The target was mycothiol acetyltransferase from Streptomyces scabiei, specifically its N-acetyltransferase domain.

Target sequence: VTVRAFVPGEDDAAWLAANAEAFAHHPEQGSLTQRDLDDRKGEPWFDPAGFFLAFRGEELVGFHWTKAHAAEQLGEVYVVGVRPGAQGGGLGKALTTIGLRHLAAQGLPTAMLYVDADNKAAVTVYERLGFVTYETDLMYRSET

Starting minibinder sequence: QDDAGYPAYNPRDNPGYRKRAGGFSILKMAPTAEAFKKEARRLVKEAEENPENEYLQLAKEELDKRDFLASQ

Every structure here, and every verdict on whether a change strengthened, weakened or preserved binding, was computed rather than measured.

The first design made three changes to the binder, Pro7Trp, Pro11Gln and Leu58Asn, and was predicted to hold the target about as tightly as the start. The loop prolines had rested on the target, Pro7 against Phe23 and Ala122, Pro11 against Tyr114. Their replacements only grazed Tyr114, and Asn58, in the second helix, let go of the target's Ile98. The binder shifted and found new hydrogen bonds to the target's backbone, which may have offset those losses. The starting sequence remained the current lead.

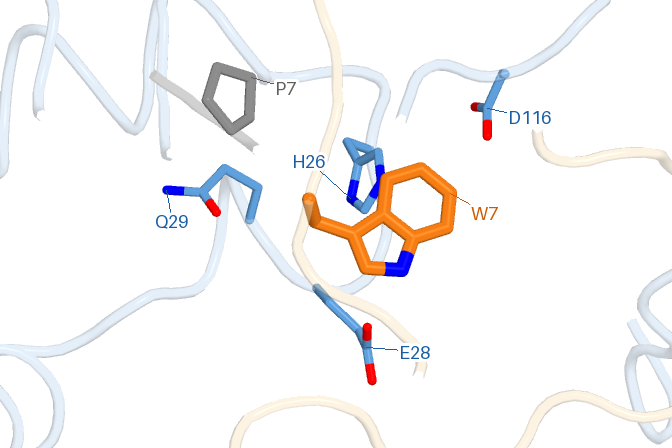
Pro7Trp, with the old binder laid onto the new pose, the old side chain gray, the new one orange, and target residues His26, Glu28, Gln29 and Asp116 blue. Here and below, any dashes link polar atoms that lie close in one sampled model; some don't hold up in repeat predictions, and the text doesn't count them.

Asp3Gln, Leu27Val and Tyr55Glu, set against the current lead, came out equivalent in predicted binding. Gln3 lost a loop hydrogen bond to the target's Gly90. On the binder's strand, the shorter Val27 kept its backbone pairing with the target's Val115 but no longer reached Val123. In the second helix, Glu55 replaced a hydrogen bond to the target's Arg56 with a salt bridge, so gains and losses plausibly balanced.

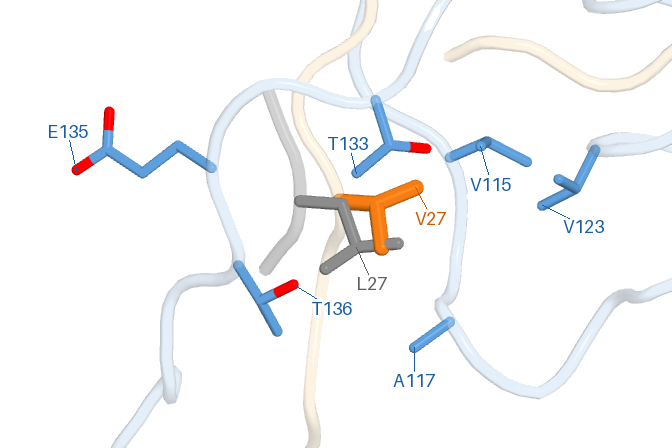
Leu27Val among target residues Val115, Ala117, Val123, Thr133 and Thr136.

With Ala21Arg, the binder's modelled grip was about the same. This loop position only brushed the target's Arg141 with either side chain, so the added length and charge apparently found nothing to work with.

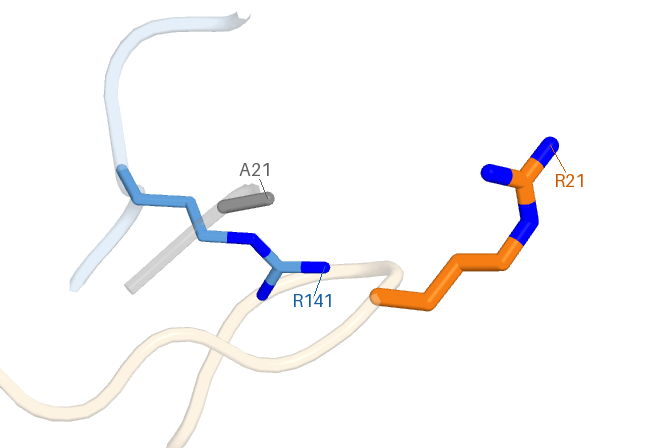
Ala21Arg near the target's Arg141, with the old binder laid onto the new pose.

When given Asp13Glu, Asn53Gln and Glu54Pro, the binder was predicted to bind less strongly. Its loop residue Asp13 had formed a salt bridge with the target's Lys67 and a hydrogen bond with Tyr78. Asn53 had bonded to the target's Gly89 backbone, and Glu54, in the second helix, had paired with the target's Arg56. Proline removes that charge, and glutamate lengthens the reach at position 13, but the new pose was too uncertain to say which change mattered.

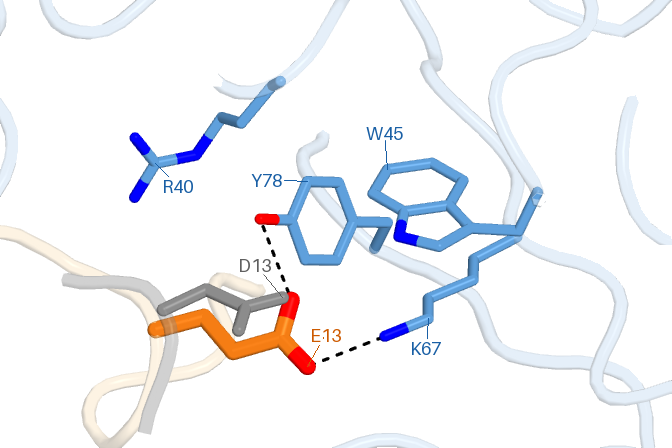
Asp13Glu with target residues Arg40, Trp45, Lys67 and Tyr78.

Had Leu27Phe been adopted, the target would have been held about equally tightly, by prediction. The binder's strand kept its backbone bond to the target's Val115, and the ring lay against Ala117, Val123, Thr133 and Thr136, though it gave up packing with Val115. This patch seemed to accept a larger hydrophobic side chain without rewarding it.

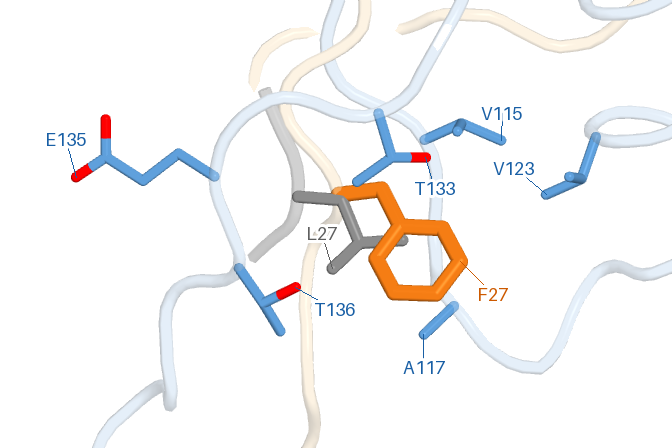
Leu27Phe among target residues Val115, Ala117, Val123, Thr133 and Thr136.

Phe24Arg, Glu39Phe and Glu62Ala, compared with the current lead, gave equivalent computed binding. Arg24 stopped packing against the target's Met139 but preserved the strand's backbone bond to it. In the first helix, Phe39 traded the target's Arg128 for Lys93 while keeping Leu129, and in the second, Ala62 still touched the target's Ile98 and added Thr97. Contacts were mostly rearranged, and the lead stayed as it was.

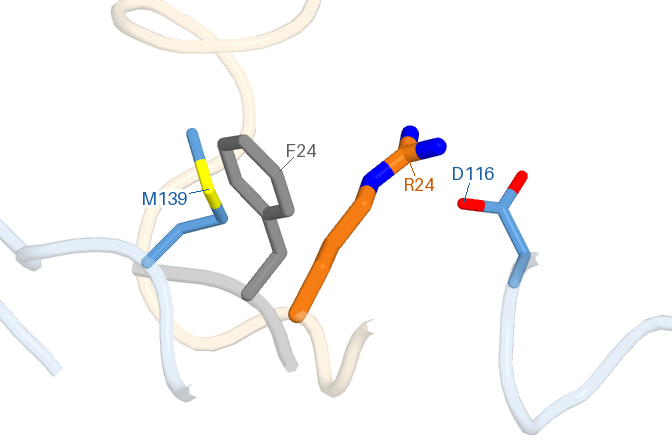
Phe24Arg beside the target's Asp116 and Met139.

With Pro31Leu, the binder was predicted to grip the target far better. At the end of the binder's strand, proline had leaned only on the target's Phe131. Leucine kept that contact, reached Leu100 and Gly130, and formed a backbone hydrogen bond with the target's Ala111. Nearby, the binder's Ala33 paired with the backbone of the target's Pro109. Proline has no amide hydrogen to donate, so replacing it probably let the strand pairing extend, while the leucine side chain filled a hydrophobic patch. This design became the current lead.

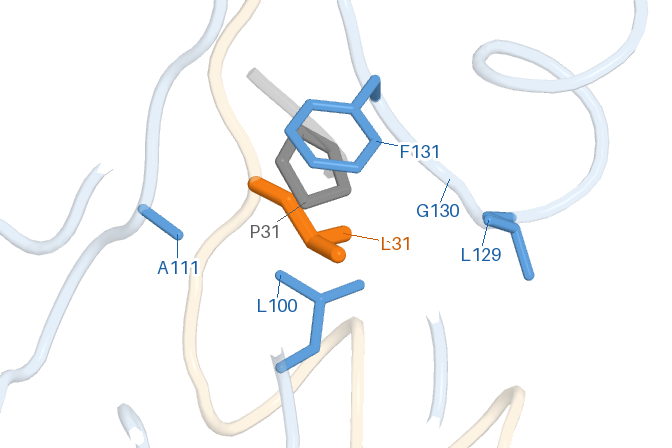
Pro31Leu with target residues Leu100, Ala111, Gly130 and Phe131.

When that lead was changed by Lys65Tyr, it was expected to bind less strongly. Lys65, in the loop after the second helix, had made a backbone hydrogen bond to the target's Arg101, whereas tyrosine made no lasting contact. The binder's Glu62 also lost its packing on Arg101, and its Phe68 left the target's Ala105. The ring may have unsettled the whole loop, and the change was dropped.

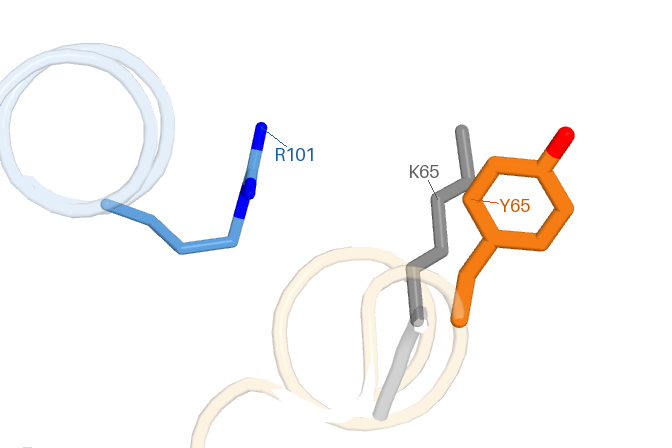
Lys65Tyr near the target's Arg101.

Arg12Glu, Arg18Ile and Met29Tyr, weighed against the current lead, were equivalent in predicted affinity. The two loop arginines had hardly touched the target, and their replacements found no stable partner. On the strand, Tyr29 kept methionine's contacts, including the target's Leu113, Tyr126 and Phe131, and added a hydrogen bond to Glu127. Hydrogen bonds lost at the binder's Asp3 and Phe24 may have cancelled any benefit.

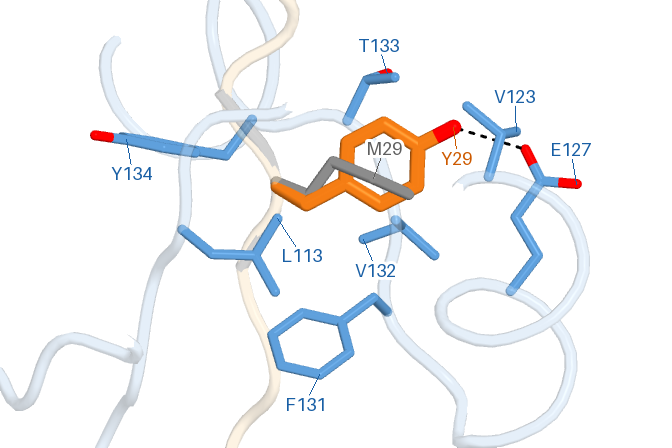
Met29Tyr among target residues Leu113, Glu127, Phe131 and Val132.

With Tyr17Arg, Lys19Arg and Leu27Ile, the modelled grip stayed about the same. In the binder's long loop, Arg17 still lay against the target's Glu28, while Arg19 came away from the target's Tyr140. Ile27 lost the target's Val123 and Thr136 but retained the backbone bond to Val115. As with valine and phenylalanine, that pairing seemed to matter more than the exact hydrophobic shape.

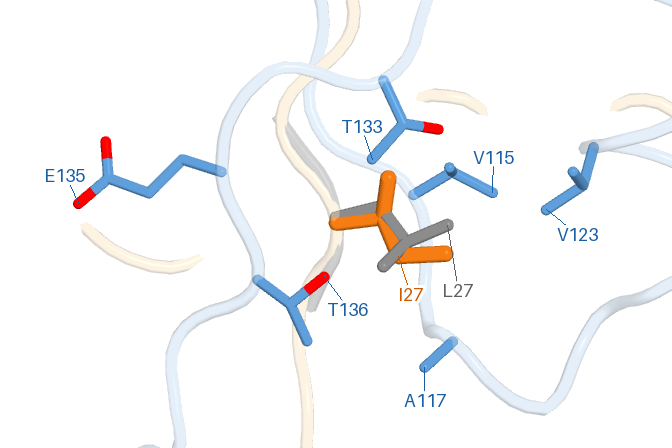
Leu27Ile among target residues Val115, Ala117, Val123, Thr133 and Thr136.

Once it carried Tyr17Ser, Lys19Met and Phe68Glu, the binder was predicted to bind far less strongly. Ser17 still met the target's Glu28, and Met19 left the target's Tyr140, as Arg19 had done without evident cost. Near the binder's C-terminus, however, Phe68 had covered the target's Arg101, Ala104 and Ala105, and glutamate held none of them. The binder's Lys65 also lost its bond to Arg101. Putting a charge on a largely nonpolar patch was the likeliest cause, although that change was not tested alone.

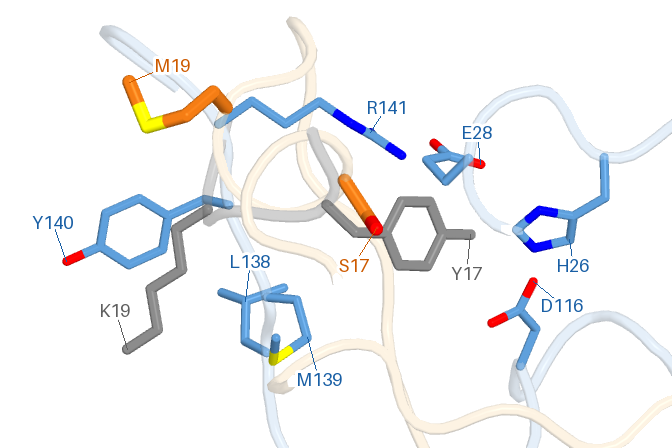
Tyr17Ser and Lys19Met with target residues Glu28, Met139, Tyr140 and Arg141.

Had Arg18Gln been adopted, the predicted hold on the target would have been much the same. Arginine had skimmed the target's Met139 and Tyr140, and glutamine skimmed Tyr140 and Arg141. The charge at this peripheral loop position appeared dispensable.

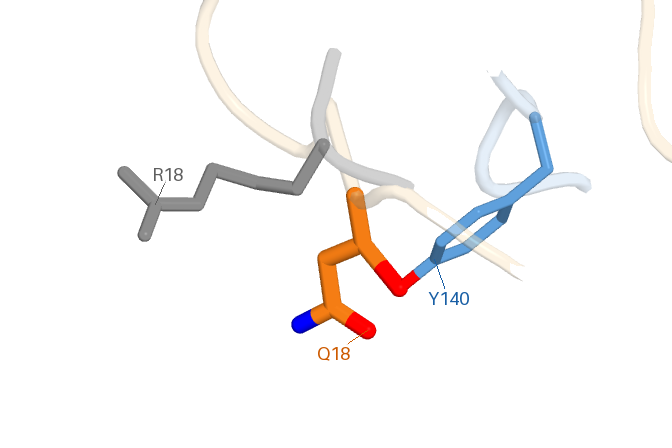
Arg18Gln beside the target's Tyr140.

Pro7Ile, Ala30Leu and Glu62Tyr, set against the current lead, gave stronger predicted binding. In the loop, Ile7 stayed on the target's Phe23 and added a backbone hydrogen bond to Tyr126. On the strand, Leu30 reached beyond the target's Tyr134 to Thr110 and Met112. In the second helix, Tyr62 kept the target's Ile98 and a backbone bond to Arg101, and exchanged packing on Arg101 for Val3. Each change offered more nonpolar surface, which plausibly helped, but none could be credited separately. All three were carried forward in the new lead.

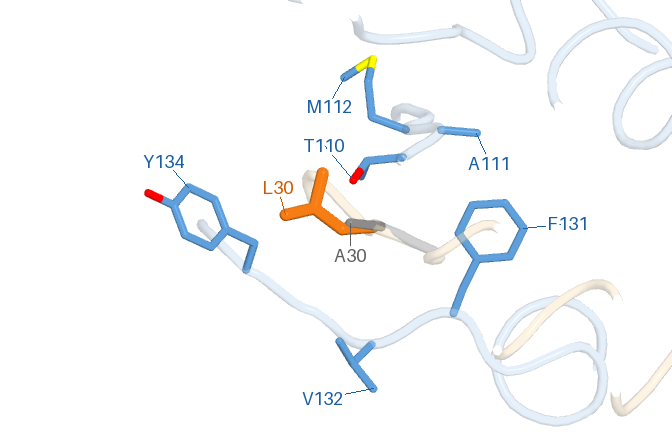
Ala30Leu with target residues Thr110, Met112, Val132 and Tyr134.

With Asn14Arg, Gly16Ser and Lys19Arg, all in the long loop, the computed grip was about the same. Ser16 gained a hydrogen bond to the target's Glu28, and Arg19 paired with the backbone of the target's Arg141. Against that, Arg14 lost a hydrogen bond to the target's Gln29 and brought its positive charge near Arg40, while the binder's Asp3 shed contacts. These effects may have evened out, and the changes were not kept.

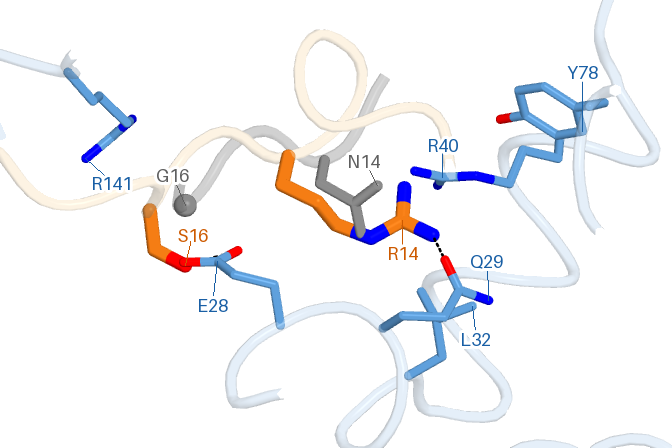
Asn14Arg and Gly16Ser with target residues Glu28, Gln29, Leu32 and Arg40.

When changed by Tyr62Phe, the binder was expected to bind about as strongly. Phenylalanine made the same contacts with the target's Val3 and Ile98 and the same backbone bond to Arg101. That suggested the ring did the work here, with little help from the hydroxyl. The current lead kept its tyrosine.

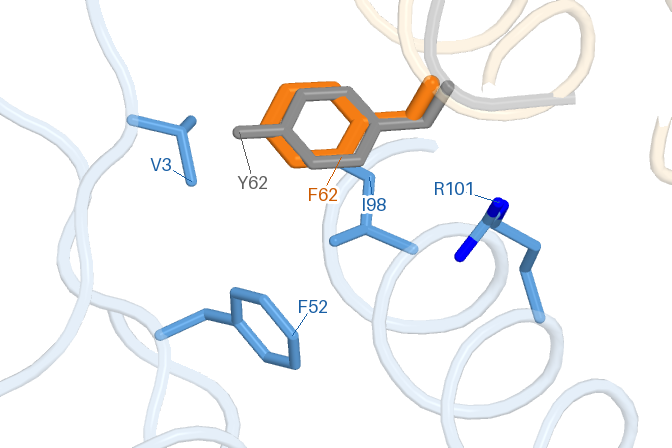
Tyr62Phe among target residues Val3, Phe52, Ile98 and Arg101.

Had Phe36Ser been adopted, the target would have been held more weakly, according to the prediction. From the first helix, Phe36 had spanned the target's Thr97, Leu100 and Arg101. Serine still touched Leu100 and hydrogen-bonded to Arg101, but the binder's second helix lost contacts at Leu58 and Tyr62. A small polar group apparently could not replace a ring that helped seat both helices.

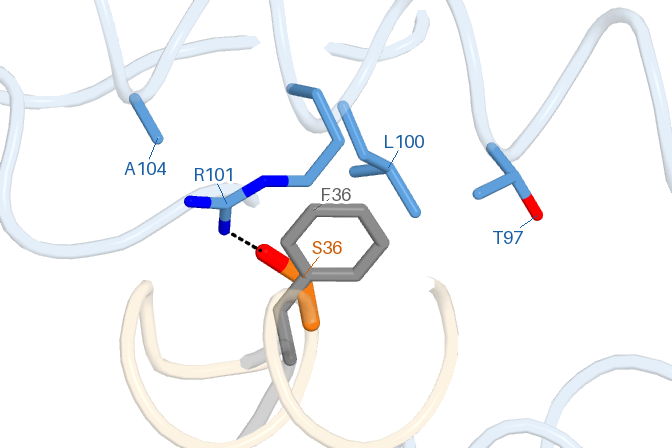
Phe36Ser with target residues Thr97, Leu100, Arg101 and Ala104.

Arg20Tyr, Leu63Tyr and Phe68Leu, compared with the current lead, were far weaker in predicted binding. In the loop, Tyr20 gave up the target's Pro27 for glancing contacts, and in the second helix, Tyr63 kept the target's Arg101 but lost Thr97. Leu68 did not settle on the patch that phenylalanine had covered, and the binder's Lys65 again lost its backbone bond. Both large setbacks had thus removed Phe68, suggesting that its ring mattered, though the accompanying changes could have contributed.

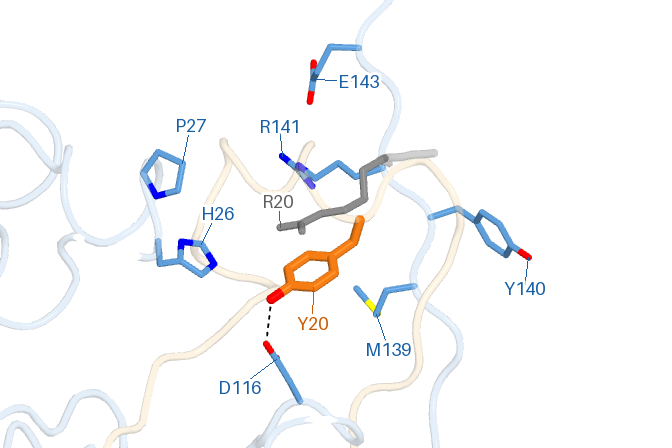
Arg20Tyr with target residues His26, Pro27, Met139, Tyr140 and Arg141.

The best design overall carried Pro7Ile, Ala30Leu, Pro31Leu and Glu62Tyr. It was predicted to bind far better than the start, with a confidently modelled interface.

Final sequence: QDDAGYIAYNPRDNPGYRKRAGGFSILKMLLTAEAFKKEARRLVKEAEENPENEYLQLAKEYLDKRDFLASQ

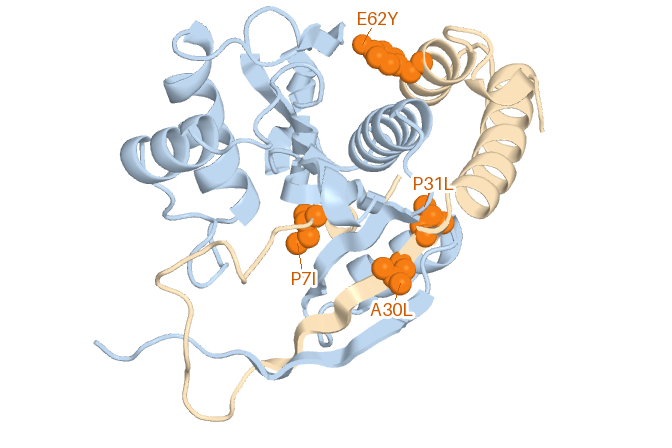
The whole final complex, with the target pale blue, the binder pale orange and the side chains that differ from the start as orange spheres.

What the predictions favored most clearly was a binder strand, from Phe24 to Leu31, paired with the target's backbone right to its end. Position 31 did far better with leucine, which offered both an amide hydrogen and hydrophobic bulk, than with proline. Leucine suited position 30, position 29 accepted methionine or tyrosine, and position 27 took every hydrophobic side chain tried.

They also favored aromatic rings at binder positions 36 and, less certainly, 62 and 68, against the target's helix from Thr97 to Ala105, with Lys65 keeping its backbone bond to the target's Arg101. In the binder's long loop, Asp3 and Asp13 supplied polar anchors, and Tyr6, Ile7 and Tyr9 supplied packing, although their individual worth was not isolated.

The changes to avoid, on these predictions, were shrinking the binder's Phe36 to a small polar residue, putting tyrosine at 65, probably replacing Phe68, and combining Asp13Glu, Asn53Gln and Glu54Pro. Adding or removing charge at positions that only skimmed the target, such as 18 and 21, brought no predicted benefit.